# Side-chain swaps in a nanobody against TPD1 protein homolog 1-like

The target is TPD1 protein homolog 1-like, from Myrtoideae: MAVFSHRRLVLHGSSSECTNRDISISQSRDSSSSGIPQFIVQIVNTCAAPRCSPSGIHLHCGWFASARVVNPRRFKRLSYDDCLVNGGEALNPSQIVRFTYSNSFMYPLVFKYAKFC

The starting binder is a nanobody, numbered sequentially along its chain like the target: QVQLVESGGGSVQAGGSLRLSCAASGSTSSIFLMGWYRQAPGKQRELVAAILDNGSTKYADFVKGRFTISRDNAKNTVYLQMNSLKPEDTAVYYCKALSATSLDSVDSDSYWGQGTQVTVSS

This is the structural model for those sequences.
Amino acid sequence: MAVFSHRRLVLHGSSSECTNRDISISQSRDSSSSGIPQFIVQIVNTCAAPRCSPSGIHLHCGWFASARVVNPRRFKRLSYDDCLVNGGEALNPSQIVRFTYSNSFMYPLVFKYAKFC
Amino acid sequence: QVQLVESGGGSVQAGGSLRLSCAASGSTSSIFLMGWYRQAPGKQRELVAAILDNGSTKYADFVKGRFTISRDNAKNTVYLQMNSLKPEDTAVYYCKALSATSLDSVDSDSYWGQGTQVTVSS
Repeated sequence: MAVFSHRRLVLHGSSSECTNRDISISQSRDSSSSGIPQFIVQIVNTCAAPRCSPSGIHLHCGWFASARVVNPRRFKRLSYDDCLVNGGEALNPSQIVRFTYSNSFMYPLVFKYAKFC
Repeated sequence: QVQLVESGGGSVQAGGSLRLSCAASGSTSSIFLMGWYRQAPGKQRELVAAILDNGSTKYADFVKGRFTISRDNAKNTVYLQMNSLKPEDTAVYYCKALSATSLDSVDSDSYWGQGTQVTVSS
């Protein structure tokens, strides 16, 4: 889709469409853990546009590994620095992927790419 | 189970400030996101700002540092401080809350306030 100069253009692939900036990735330490550190990851689609849900969401994740099993339907490493969110399924507005992993340190998890609209 | 009560809307001249509040009551322990969306006549509702239960914030690009979202966890209340208001900010502002149904599901319950009118005159 060609980039349009204003959001007021309503076209298929339109001015109210979701972008990578609408995929919020945050982490925090799970304060209830008593052993190996645990981290809670939250990935949220904050877009208000009901017709546009990103799918095939991949993150930069380095050599992501967890001492605690992470549900692969939520998050899994496919290869070095390539982790798949939600099994590649669309993340609709107001949906959240939430999971906990365990490691001695927090992995930088950063948006890599997704299919929008 | 979750009720959202908005306040603080009104009329102000361009360049002015308003502070919106949204108090959540009911089953609030599972709320992971609260935020503000707005809708002008003839336009689709759009994100203004959101705050997660871990304190992370997100702002729409049009905010450009003019608005600040904050949260008082003790009161289950989020605020939107709106400064340097422009006529283009005129809209109904809606509070939204997302409440988790379980850790192993992507689904959440979505709650909206009734909306509060903000009018910015030139």

All structures and effects on binding here are computed, and none has been tested in the lab.

1. Is the V106P + S110R variant a stronger binder? No, it is predicted to be far weaker, with no reliable docked position. Both sites are in CDR3. V106 rests against the target's R74, Q95, I96 and V97 and forms a backbone hydrogen bond with I96, while S110 only grazes the target's S94. Proline lacks a backbone NH and could disrupt that pairing, though the arginine may share the blame.

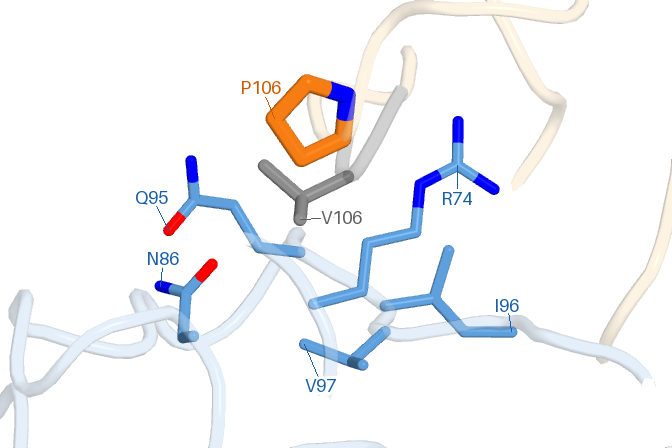
V106P near the target's R74, Q95 and I96, with the old side chain gray, the new one orange and target residues blue. These views use one predicted model apiece and draw its polar contacts as dashes; only those that persist from model to model count as bonds in the text.

2. How does N54S + V106S compare with the best design so far, still the starting nanobody? It probably underperforms. N54, in CDR2, hydrogen-bonds to the target's S26 and lies against S28, and serine only brushes them. At 106, serine gives up valine's packing and backbone bond. Both smaller side chains loosen their contacts, so either could be responsible.

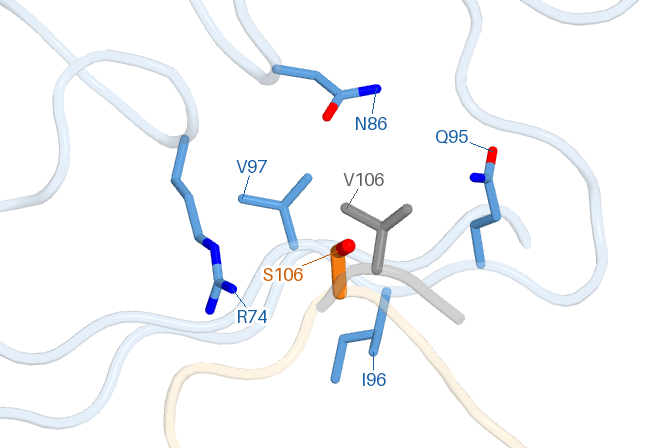
V106S beside the target's R74, Q95, I96 and V97.

3. What does D53E do to the interaction? The prediction is that it diminishes it. D53, in CDR2, hydrogen-bonds to Q42 on a target strand, whereas glutamate merely leans on it. The extra carbon may leave a charged group at the interface without a good partner.

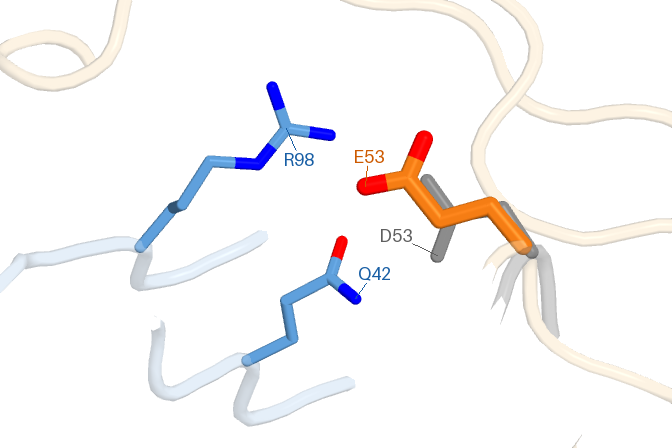
D53E with the target's Q42 and R98.

4. After K58P + L98S, does the binder hold the target more or less tightly? Much less tightly, the model suggests, and no dependable binding arrangement emerges. K58, in CDR2, hydrogen-bonds to the backbone of the target's R21, which proline cannot do. L98, in CDR3, scarcely reaches the target's S94 but may support its own loop. The two effects cannot be separated.

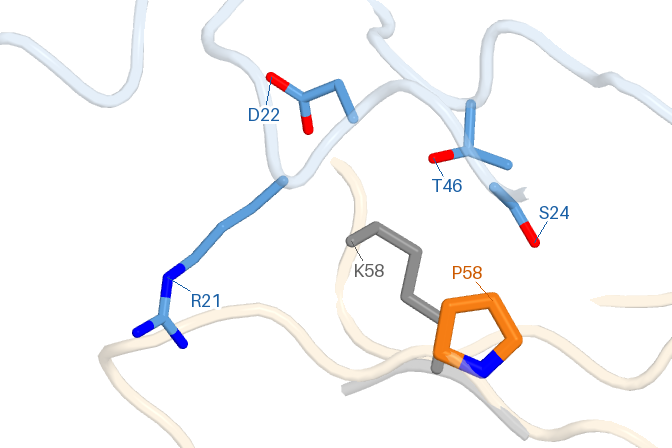
K58P near the target's R21, D22, S24 and T46.

5. Would L103V be expected to raise or lower binding? Neither; it would likely leave binding about the same. L103, in CDR3, sits against the target's R98, and the shorter valine makes no lasting contact. That packing therefore seems dispensable. The starting design stays in place.

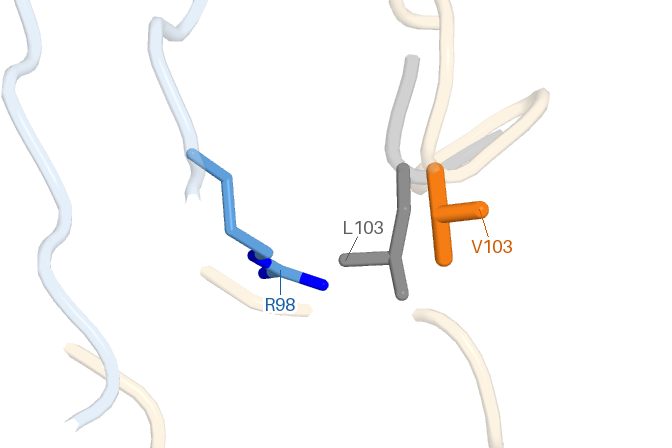
L103V and the target's R98.

6. Does N54D make a stronger binder? No, a weaker one is predicted. Aspartate keeps the hydrogen bond to the target's S26 but loses the packing on S28, and the binder's L103 comes away from the target's R98. Since step 5 suggests that last contact matters little, the lost S28 packing or the new negative charge is the likelier cause.

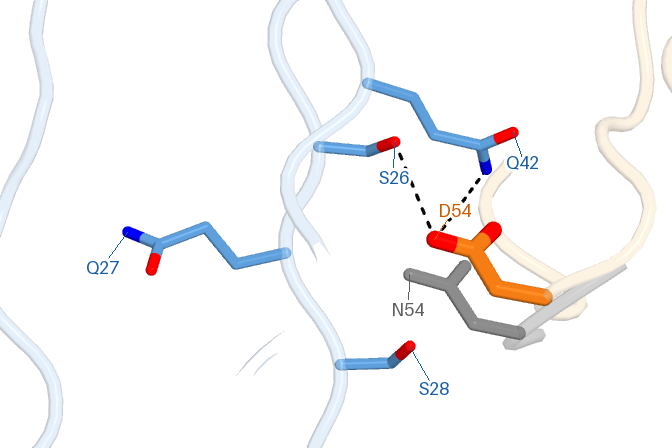
N54D beside the target's S26, Q27, S28 and Q42.

7. How does K96G + S105L measure up to the best design so far? It probably falls far short. At the base of CDR3, neither K96 nor glycine holds on to the target. Farther along, S105 skims the target's R74 and I96, while leucine packs against R74 and N86. The binder shifts: its F32 meets the target's V44 and its K58 forms a salt bridge with D22, but its N54 loses the bond to S26. Leucine may push the loop aside, or glycine may make it too flexible.

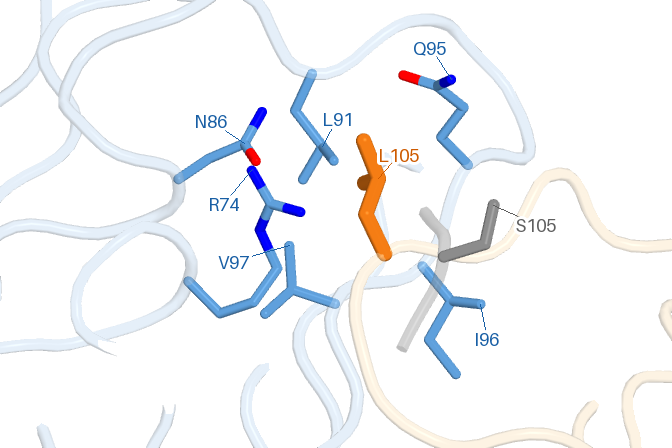
S105L among the target's R74, N86, Q95 and I96.

8. How does A100Y + L103V alter the interaction? It is predicted to enhance it, and both CDR3 swaps are carried forward. A100 hardly reaches the target's R98, and in this model neither Y100 nor V103 makes a persistent contact. Elsewhere, the binder's F32 gains packing on the target's V44. L103V alone was neutral, which points to the tyrosine, perhaps through a change in how the loop sits.

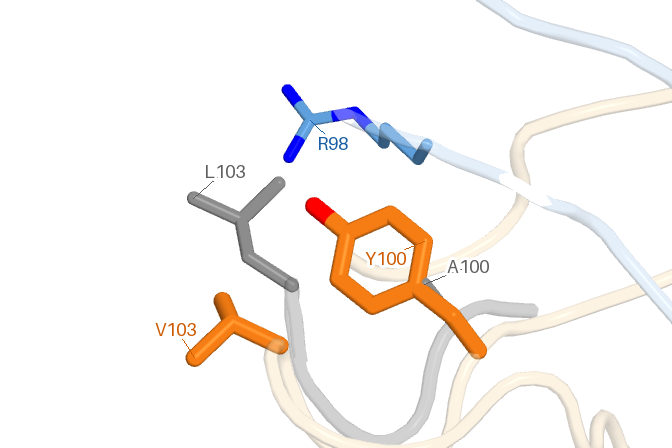
A100Y and L103V near the target's R98.

9. With D53L, is binding tighter or looser? Tighter, according to the model, and this becomes the best design so far. The hydrogen bond to the target's Q42 disappears, and leucine forms no steady replacement, so contacts do not explain the gain. Taken with step 3, the result suggests that an acid here costs more in lost water interactions than it earns from Q42.

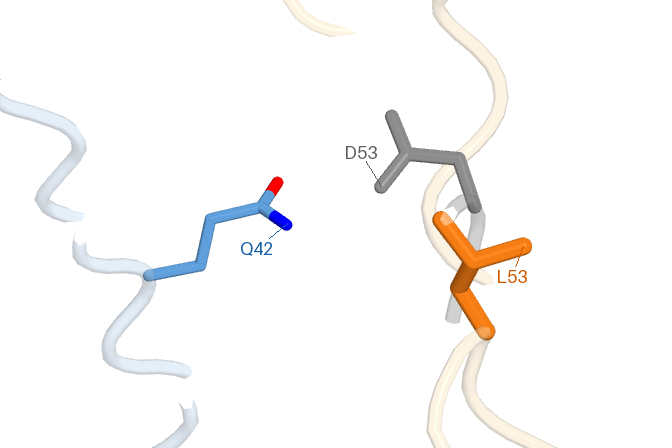
D53L next to the target's Q42.

10. Should N54T + Y100E raise or lower binding? Lower it sharply, most likely, as the model cannot settle on a placement. In the best design so far, N54 now hydrogen-bonds to the target's S24 and lies against S26, while Y100 both packs against and hydrogen-bonds to the target's R98. The swaps disturb both patches at once, so neither can be singled out.

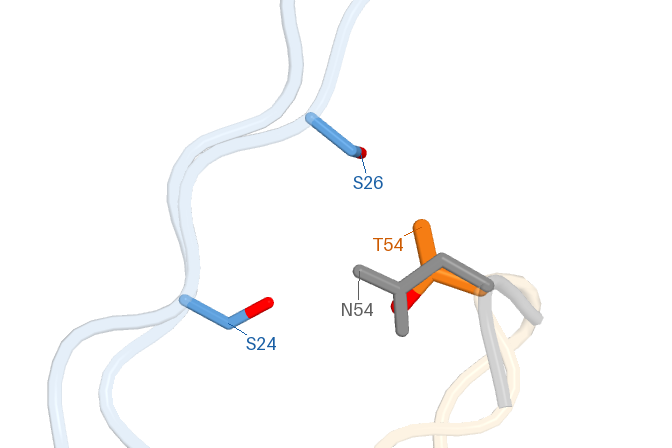
N54T near the target's S24 and S26, with the variant laid onto the earlier design's pose.

11. Is the L98H variant a stronger binder? No, it is predicted to be much weaker. Leucine by now packs against S94 in a target loop, and so does histidine. The binder's K58 even gains a hydrogen bond to the backbone of the target's T46. These contacts do not account for the drop; a polar, flat ring may support CDR3 less well than leucine.

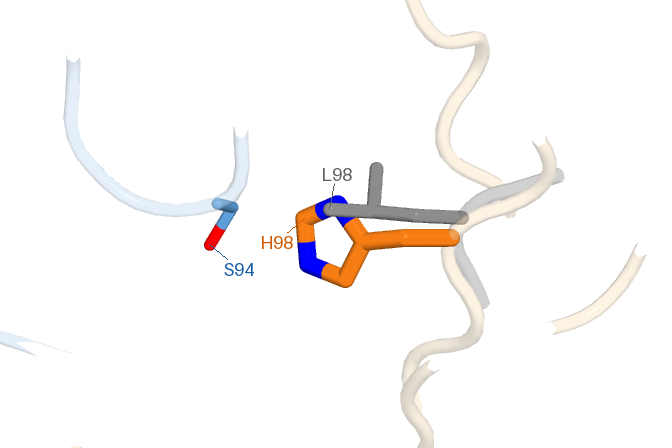
L98H against the target's S94.

12. How does V106Q + D107S fare against the best design so far? It probably does far worse. Glutamine trades valine's packing and its backbone bond with the target's I96 for a hydrogen bond to the target's N86. Next door in CDR3, D107 hydrogen-bonds to the target's Q95, whereas serine just grazes I96. The binder shifts, plausibly because these neighbors together anchor it to that loop.

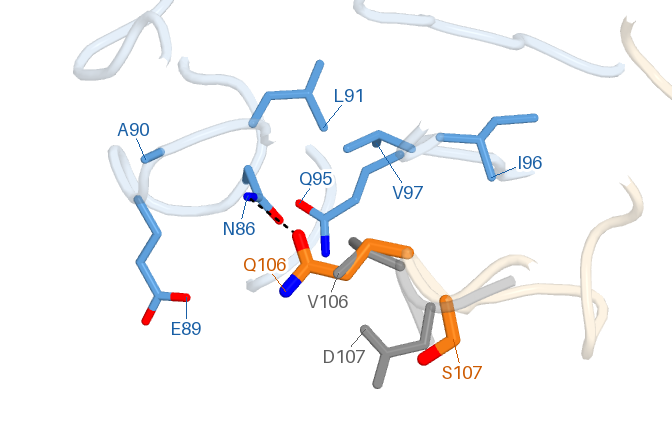
V106Q and D107S near the target's N86, Q95, I96 and V97.

13. What effect does D104T have on the interaction? It is expected to weaken it. D104, in CDR3, hydrogen-bonds to the target's N71 and, through its own backbone, to the target's R74. Threonine keeps only the backbone bond. It probably misses both the link to N71 and the benefit of a negative charge beside arginine.

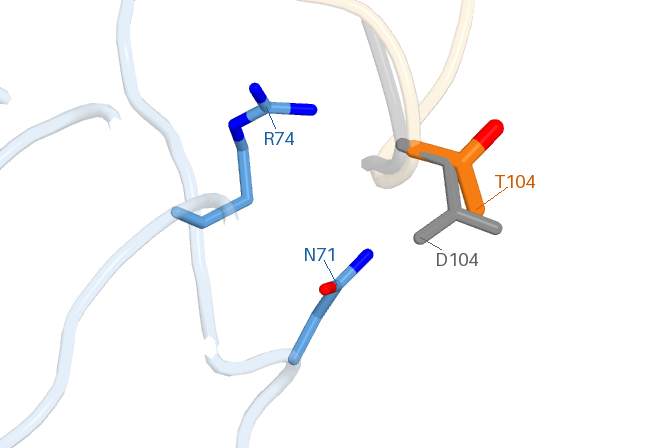
D104T with the target's N71 and R74.

14. After D104Y, does the binder grip more or less firmly? Less firmly, the prediction says. The backbone bond to the target's R74 again survives and the bond to N71 again goes. New packing between the binder's V106 and the target's L91 does not compensate. With small and large neutral replacements both losing, aspartate's carboxylate looks like the useful feature.

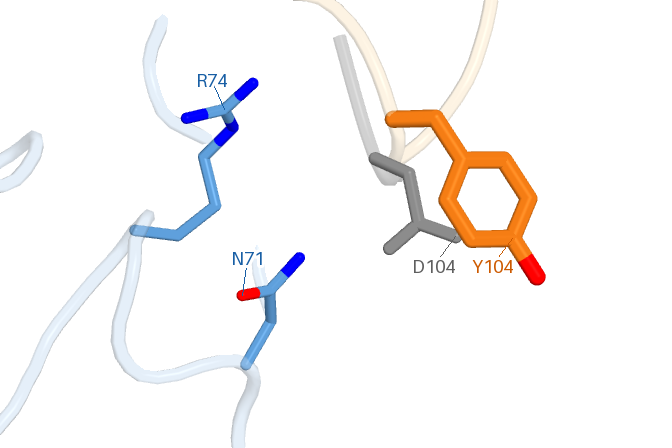
D104Y with the target's N71 and R74.

15. Would L52V + T101R be expected to raise or lower binding? Raise it, most likely, and both swaps are kept. L52, in CDR2, packs against the target's V44 and T46, and valine retains only V44. In CDR3, neither T101 nor arginine has a steady partner on the target, and V106 loses touch with the target's V97. The contacts leave this gain unexplained, and neither swap can claim it alone.

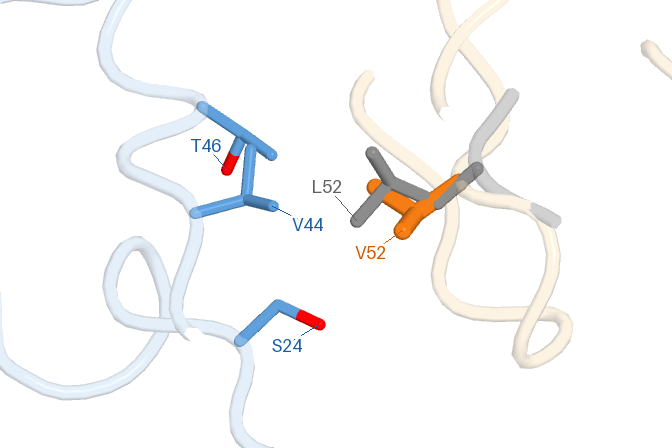
L52V near the target's S24, V44 and T46.

16. Does S56N + V106Y give a stronger binder? No, a far weaker one is predicted. S56, in CDR2, hydrogen-bonds to the target's S24, which asparagine only brushes. Y106 keeps the backbone bond with the target's I96, packs against R74, N86 and Q95, and hydrogen-bonds to Q95. However, it stops packing on I96, and the binder's L98 leaves the target's S94. The ring may be too bulky, or the lost S24 bond may be the larger cost.

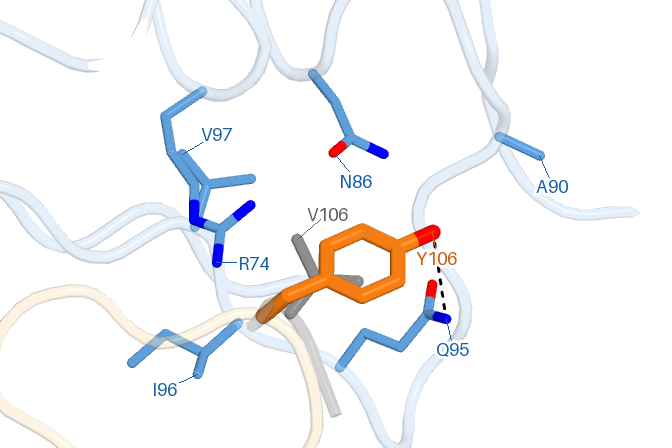
V106Y among the target's R74, N86, Q95 and I96.

17. How does Y100L + S110E compare with the best design so far? It probably underperforms by a wide margin. Leucine still lies against the target's R98 but has no hydroxyl to bond with it. S110 has no regular contact, and glutamate barely reaches the target's S94. The binder's K58 gains packing on the target's T46, but its D104 loses both the N71 bond and a salt bridge with R74. One or both swaps may be unsettling CDR3.

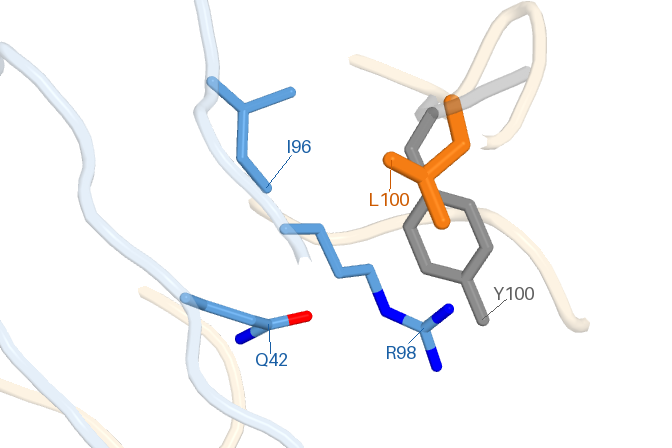
Y100L near the target's Q42, I96 and R98.

18. How does N54Q + Y100E change the interaction? It is predicted to diminish it greatly. Q54 leaves the target's S24 and bonds to S26 and S28 instead. E100 packs against the target's I96 and R98 and forms a salt bridge with R98. The binder's L53 also gains a backbone bond to the target's Q42, and its K58 packs on T46. Yet D104 again loses its bond to N71 and its salt bridge with R74, which may outweigh the additions. Neither swap is tested alone.

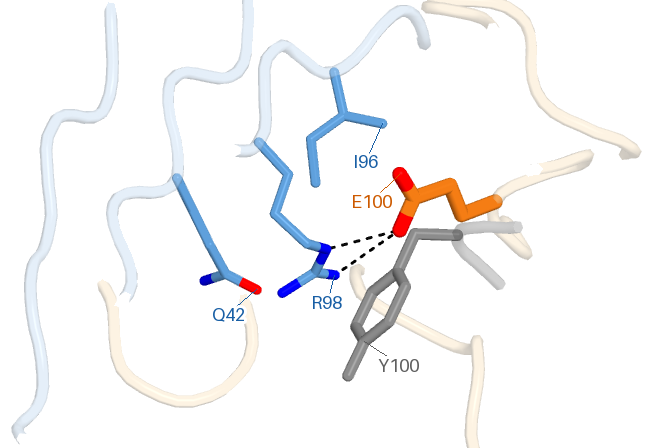
Y100E near the target's Q42, I96 and R98.

The best design overall comes from step 15 and carries L52V + D53L + A100Y + T101R + L103V. It is predicted to bind far better than the start, with a confidently modeled interface.

Its sequence is: QVQLVESGGGSVQAGGSLRLSCAASGSTSSIFLMGWYRQAPGKQRELVAAIVLNGSTKYADFVKGRFTISRDNAKNTVYLQMNSLKPEDTAVYYCKALSYRSVDSVDSDSYWGQGTQVTVSS

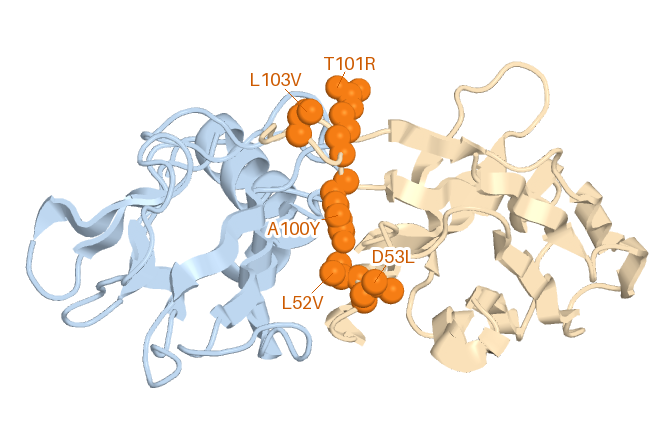
The final complex, with the target pale blue, the binder pale orange and side chains that differ from the start as orange spheres.

The predictions favor a binder whose CDR3 lies closely along the target's S94 to R98. That means a compact, nonpolar V106 pairing its backbone with I96, D107 bonding to Q95, and L98 and S108 meeting S94. They also favor tyrosine at binder position 100 against the target's R98, and aspartate at 104 between the target's N71 and R74.

On the neighboring surface, the binder's F32 and V52 cover the target's V44, and its framework L47 rests on A48. Short, neutral polar side chains, N54 and S56, suit the target's S24, while the binder's K58 pairs with the target's D22. Binder position 53 does better with leucine than with an acid, and 103 tolerates either leucine or valine.

The models argue against acids at binder positions 53 and 54, histidine at 98, and neutral replacements for D104. Every variant that replaces V106 or Y100 is also predicted to bind worse, though always with a second swap present. New contacts alone are a poor guide here: the predictions favor keeping these anchors in place over adding more.